Single-residue variants of a minibinder against a mobilization protein

The target was a mobilization protein from Gammaproteobacteria, possibly a single domain of it, with the sequence: MEKNKTTQIQFRVSEQEKAEIREKAKSLNLKLSEYILSLHKRKTLPIPPSNIERQQLQQVAHIGNTLNQLLAIVQSGKVPDSEEMQLVIKAISLFIKLHELKR

The site was a mostly helical, largely hydrophobic surface spanning target residues Q56 to R103. The starting binder was a helical protein of 86 residues: SKRERIREAVEERLEEARKSKNPKVALALLFVALEGLALFFAENGDPEIYRFLKRYAEAAEKAAEKDPELKRIFERKKEEFERAVE

Backbone model:
Amino acid sequence: MEKNKTTQIQFRVSEQEKAEIREKAKSLNLKLSEYILSLHKRKTLPIPPSNIERQQLQQVAHIGNTLNQLLAIVQSGKVPDSEEMQLVIKAISLFIKLHELKR
Amino acid sequence: SKRERIREAVEERLEEARKSKNPKVALALLFVALEGLALFFAENGDPEIYRFLKRYAEAAEKAAEKDPELKRIFERKKEEFERAVE
């Protein structure tokens, strides 16, 4: 149901960005413009996060880094000390407070 | 509601872990809390957070199986969590 295309959009990218975008479009069997427009049309593509959503994404990354450290200790056959455990508990507790696990 | 019971049970496990003097008990409680948190987001319909947490919960369960004492504590704490959520 889309009208004929009569205008264009121009923007600058680095040479590496251009190559990556072209490779991605080719892997999807799309022309460059079709790939870019499909991103615009998708309802599931990321919307710029609000300040609260950005904080939530930062907390998810923080808990992931903390969990990776915990798991590495345990997988090496060691047991985390009390301070390491408290850091993990604090990270999870903060995550719960920020992600709609409300009281 | 079941969602509220899951949230409460997760928070109770975290508090118990905070107070625990035994590192393996605290660790088992953390692993159970992670599984419960993943369950909460599965019930909430947030699939990206669920998949993220589920990955770590599965890794934690595998790590617990390598240490018989940790596995025993984890299974006990998991049963306690499941009863609290019922």

All structures and binding effects were computed rather than measured. Each variant made one change to the running best and was compared with it.

L27Y replaced a leucine in binder helix 2 that touched target L70, V74, P80 and M85. Computed binding went down sharply. The complex could not be modelled reliably, so crowding by the larger, more polar tyrosine was only a possible explanation.

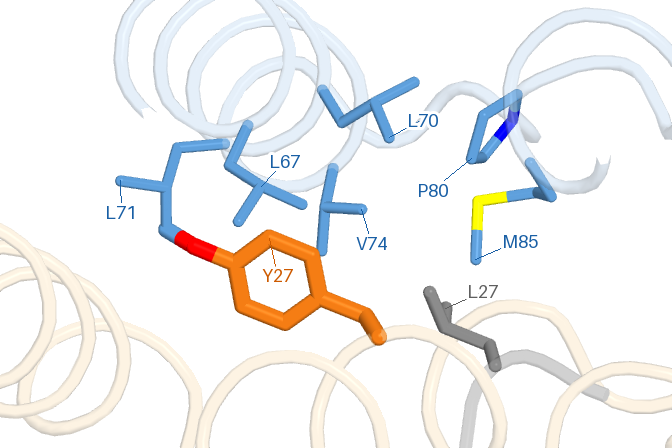
L27Y is shown with the old side chain in gray, the new one in orange, and target L70, V74, P80 and M85 in blue. Dashes in these pictures mark polar contacts in a single prediction; some don't hold up in repeat predictions, and the text doesn't count them.

A63L enlarged a helix 3 alanine that rested against target V74. Predicted binding was stronger, and the variant became the running best. The leucine reached target L71, and a backbone hydrogen bond formed with target Q75. The larger side chain probably covered this patch more fully.

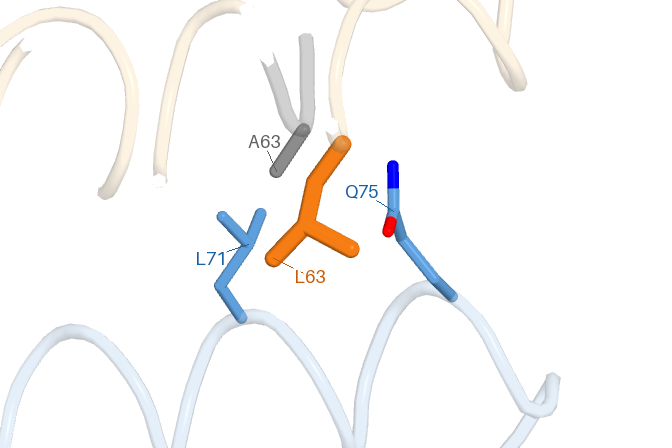
A63L is shown beside target L71 and Q75, with the old binder overlaid on the new pose.

L53F altered a helix 3 leucine in contact with target V60. The change was expected to enhance affinity and was carried forward with A63L. The binder shifted, and the ring met target I63 and F95, suggesting that it usefully spanned the hydrophobic space between them.

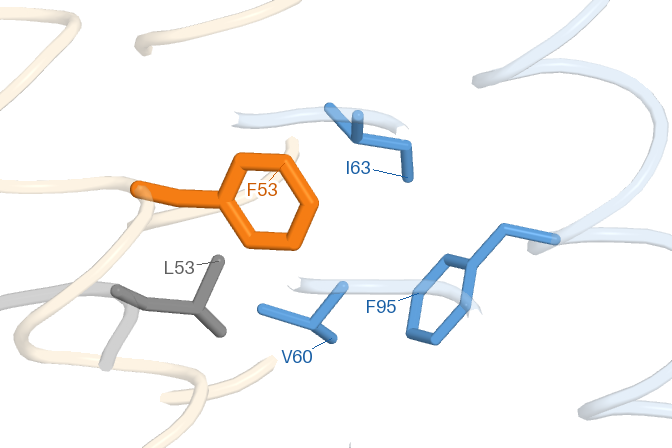
L53F is shown with target V60, I63 and F95.

L27F put a ring where the leucine now touched target V74, P80 and M85. This variant was expected to be a weaker binder. The phenylalanine exchanged target M85 for V79 as the binder moved, and helix 1 lost contacts with target I89 and I96. The ring was probably too bulky for the position.

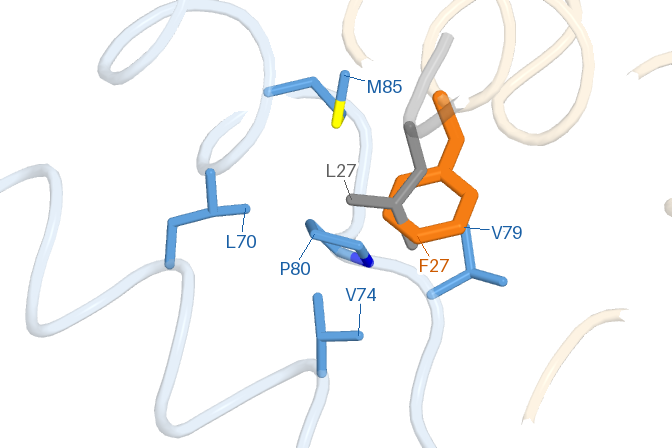
L27F appears among target L70, V74, V79, P80 and M85.

L63V shortened the binder leucine lying against target L71, V74 and Q75. Computed binding was essentially unchanged, and leucine was retained. Valine still met target V74 and Q75, which suggested that reaching L71 from here was dispensable.

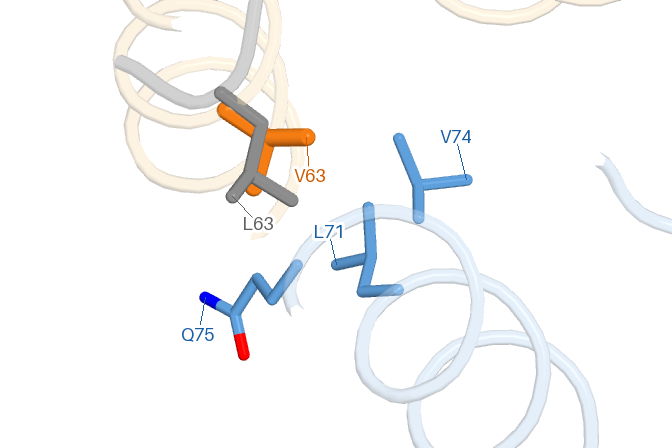
L63V is drawn with target L71, V74 and Q75.

N44E placed a negative charge at a helix 2 position that had no persistent target contact. Computed binding went up, and the change joined A63L and L53F in the running best. The glutamate formed a hydrogen bond with target H99 and a salt bridge with target R103, while binder R3 gained a salt bridge to target E100. These attractions apparently outweighed repulsion between target E100 and the nearby binder E44 and E4.

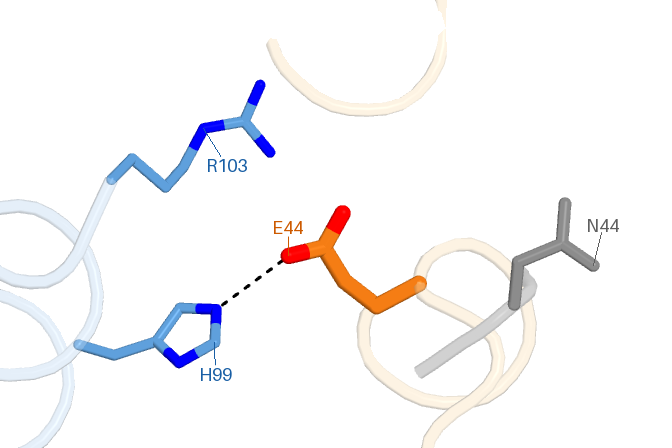
N44E is shown beside target H99 and R103.

F31M exchanged a helix 2 ring that touched target L71 for a flexible methionine. The change was predicted to be damaging. Methionine made no lasting contact with the target, so the rigid ring probably covered L71 better.

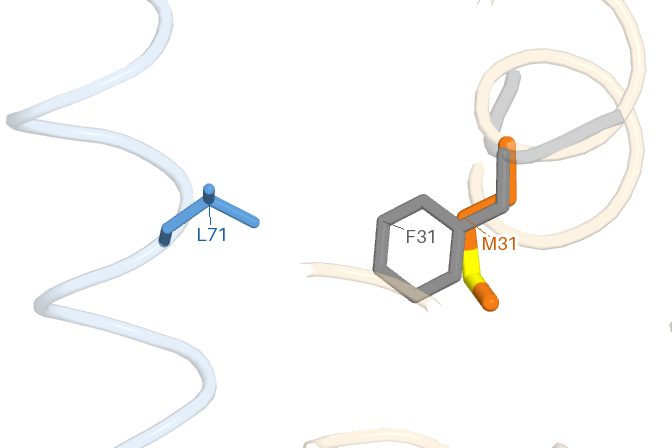
F31M appears next to target L71.

A17W introduced tryptophan in helix 1, where alanine only grazed target I89. Predicted binding was much weaker. No dependable bound arrangement emerged, leaving no contacts to interpret, although there may have been too little room for the large ring.

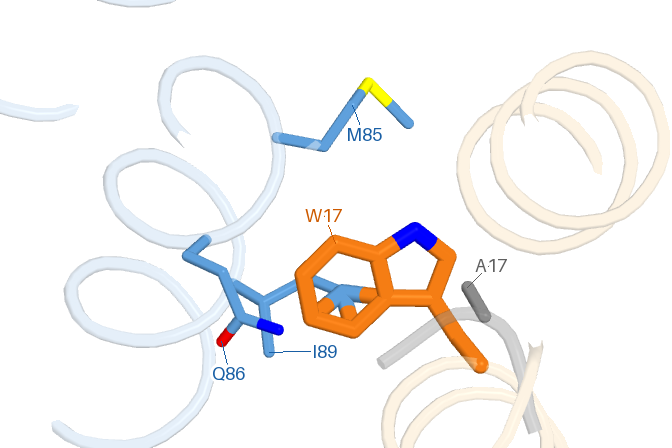
A17W is drawn with target M85, Q86 and I89.

F52Y added a hydroxyl to a helix 3 ring lying across target V60, I63 and G64. It was expected to reduce affinity. Tyrosine kept only the V60 contact, perhaps because its polar tip prevented the ring from settling close to the glycine.

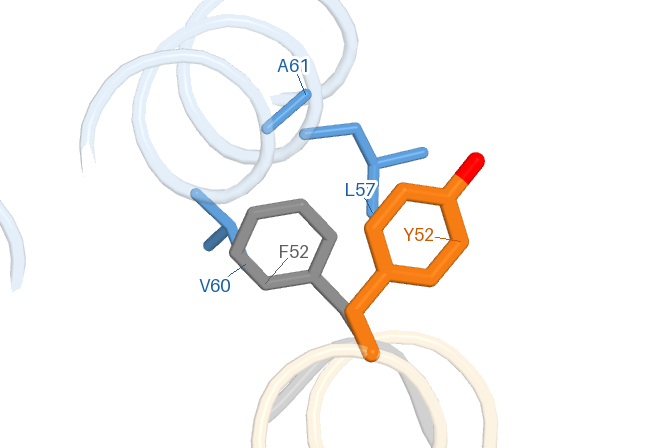
F52Y is shown near target L57, V60 and A61, with the old binder superimposed on the new pose.

F41W enlarged the helix 2 aromatic residue that met target F95 and H99. Computed binding fell steeply. Tryptophan touched the same residues, but the hydrogen bond from binder E44 to target H99 and the salt bridge from binder R3 to target E100 disappeared. The wider ring may have disturbed these neighboring polar interactions.

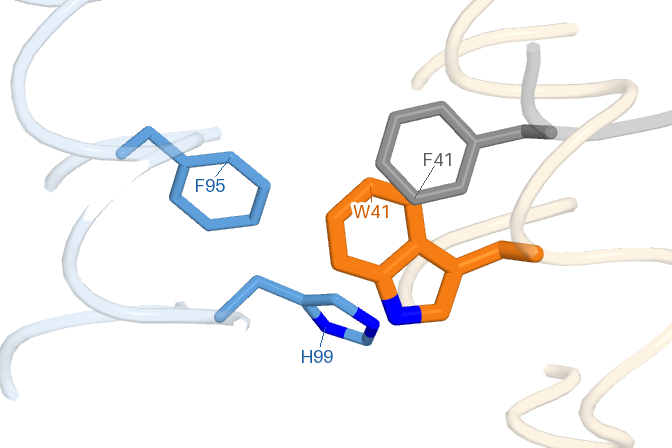
F41W appears with target F95 and H99.

L27A trimmed the leucine that contacted target V74 and P80 in the running best. The variant was expected to be a far weaker binder. Alanine only brushed target V79 and M85, and the distant salt bridge from binder R3 was lost. Together with the aromatic variants, this suggested a space suited to a medium-sized aliphatic side chain.

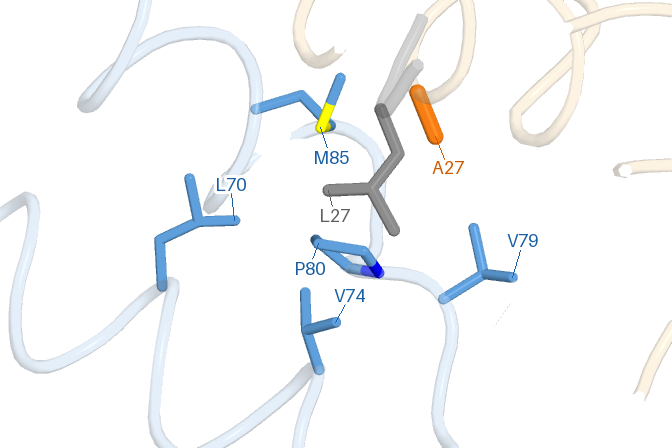
L27A is drawn among target L70, V74, V79, P80 and M85.

R18K replaced a helix 1 arginine that touched target I89 and shared a backbone hydrogen bond with target Q86. The change was predicted to be tolerated, without benefit, and arginine stayed. Lysine preserved both interactions and also leaned on Q86, so either long, basic side chain appeared adequate.

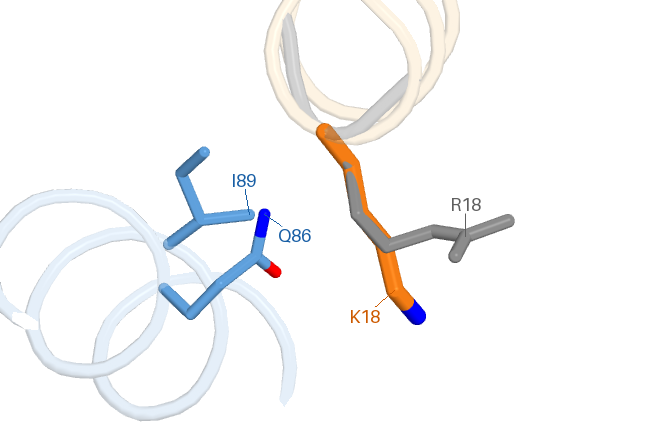
R18K is shown with target Q86 and I89.

F41A removed the ring that sat against target F95 and H99. This was predicted to be severely damaging. Alanine made no sustained target contact, and binder E44 again lost its hydrogen bond to target H99. Phenylalanine seemed to fill this space while leaving the adjacent polar contact intact.

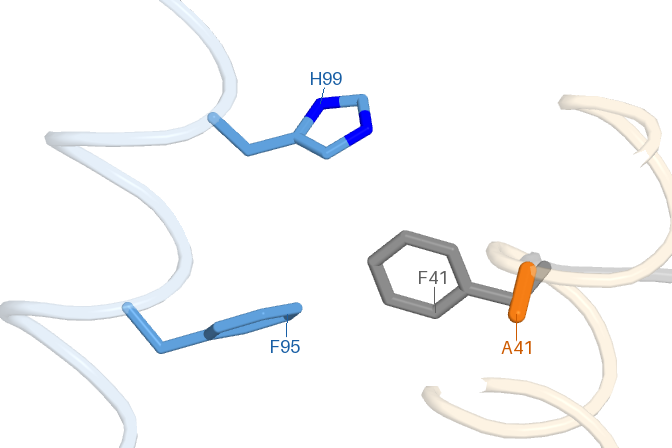
F41A is drawn beside target F95 and H99.

E11W substituted a large aromatic residue for a helix 1 glutamate touching target I96. Predicted binding was weaker. Although tryptophan spread across target S93, I96 and K97, binder R3 lost its salt bridge to target E100 and its packing against target R103. That loss may have cost more than the added coverage supplied.

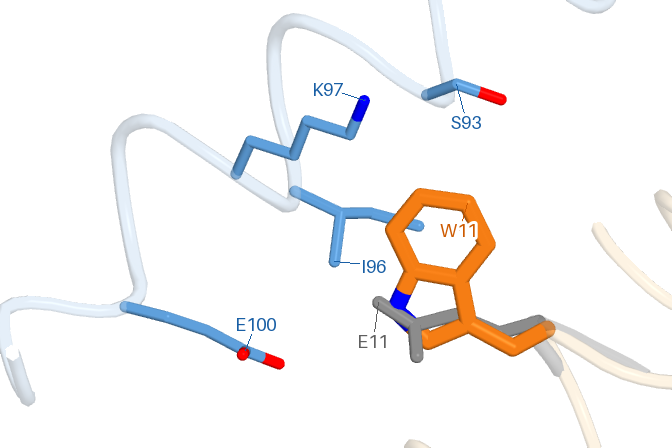
E11W appears with target S93, I96, K97 and E100.

I49Y changed a helix 3 isoleucine that contacted target F95. Computed binding stayed about level, and the change was not kept. Tyrosine reached both target V60 and F95, but binder F53 lost contact with target I63, possibly cancelling the gain.

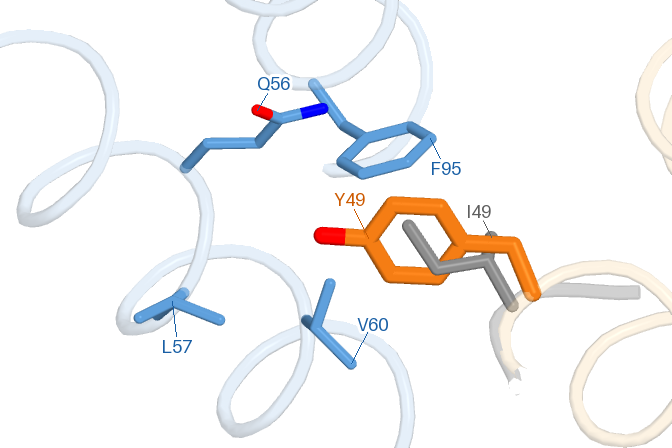
I49Y is shown among target Q56, L57, V60 and F95.

F52I put a branched aliphatic residue in place of the ring covering target V60, I63 and G64. It was expected to reduce affinity greatly. Like tyrosine, isoleucine touched only V60. Hydrophobicity alone was apparently insufficient, and a flat, nonpolar ring probably best matched the surface beside the glycine.

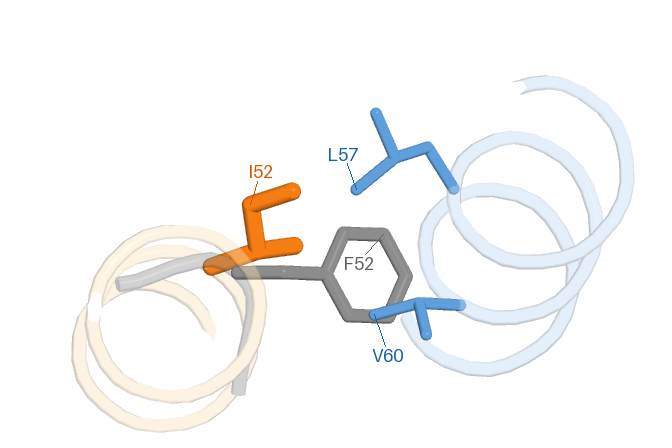
F52I is drawn with target L57 and V60, with the old binder overlaid on the new pose.

R3Y replaced a helix 1 arginine that formed a salt bridge with target E100 and lay against the similarly charged target R103. Computed binding dropped sharply. Tyrosine touched R103 and hydrogen-bonded to it, but could not supply the salt bridge. Pairing with E100 seemed to matter more than relieving repulsion between the arginines.

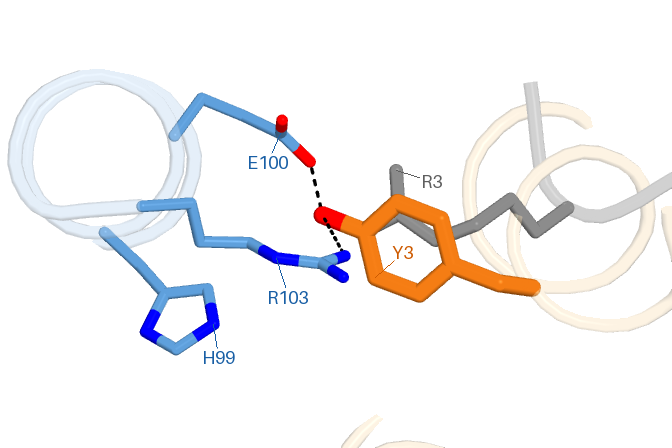
R3Y appears beside target H99, E100 and R103.

K24R altered a helix 2 lysine in marginal contact with target V79. Predicted binding was about the same, and lysine was retained. Arginine made equally light contact, consistent with a peripheral position.

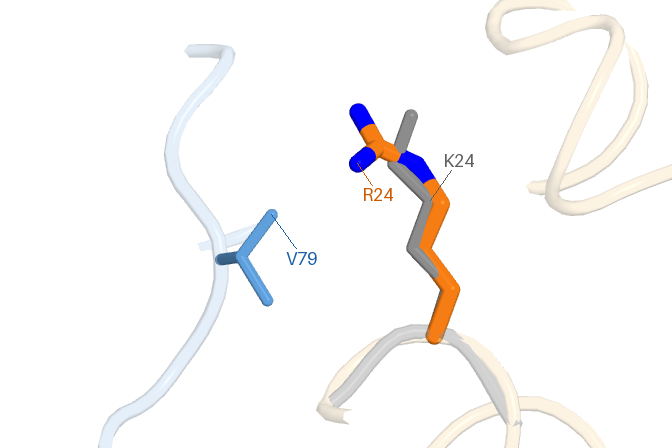
K24R is shown next to target V79.

L34W enlarged a helix 2 leucine that rested on target L67. The variant was expected to be a much weaker binder. Tryptophan contacted target V60, I63, G64 and L67, but binder E11, L27 and I49 lost their contacts with target I96, P80 and F95, respectively. Its bulk probably disrupted the fit across the interface.

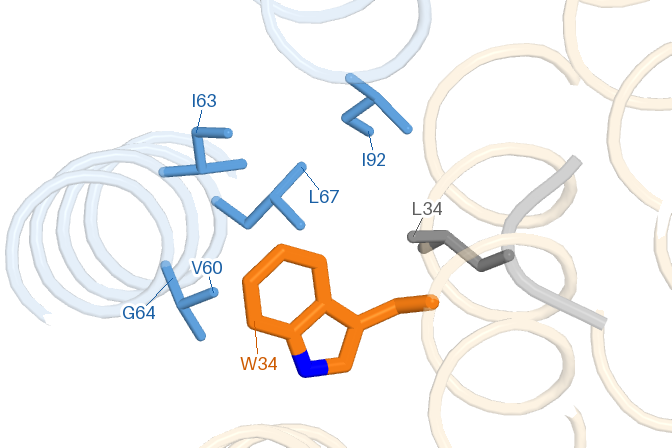
L34W is drawn among target V60, I63, G64, L67 and I92.

The best design overall combined A63L, L53F and N44E. Its interface was modelled with confidence, and its predicted binding was far stronger than that of the starting design. Its sequence was: SKRERIREAVEERLEEARKSKNPKVALALLFVALEGLALFFAEEGDPEIYRFFKRYAEAAEKLAEKDPELKRIFERKKEEFERAVE

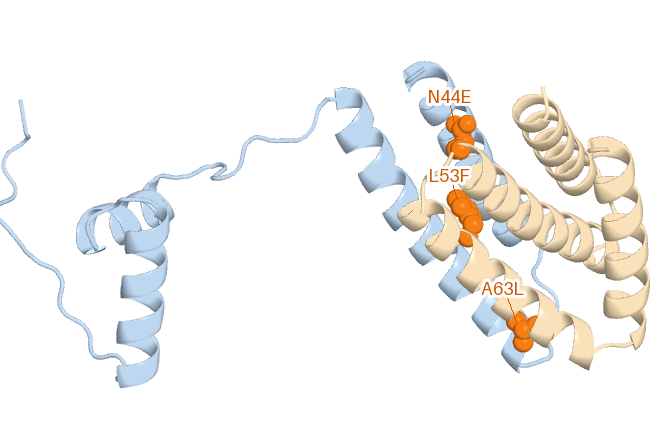
The whole final complex is shown with the target in pale blue, the binder in pale orange, and side chains that differ from the start as orange spheres.

For this target, the predictions favored a closely fitted hydrophobic face. On binder helix 2, this meant leucine at position 27 against target V74 and P80, phenylalanine at 31 against target L71, leucine at 34 against target L67, and phenylalanine at 41 against target F95 and H99. On helix 3, it meant phenylalanine at 52 over target G64, phenylalanine at 53 between target I63 and F95, and leucine or valine at 63 beside target V74. At the polar end of the site, they favored complementary charges, with binder R3 facing target E100 and binder E44 facing target R103 and H99. Binder positions 18 and 24 accepted lysine or arginine, and position 49 accepted isoleucine or tyrosine.

The predictions disfavored removing the charge at binder position 3, cutting 27 or 41 back to alanine, placing rings at 27, and the tested replacements for phenylalanine at 31 and 52. They also disfavored tryptophan at binder positions 11, 17, 34 and 41, even where it touched more of the target.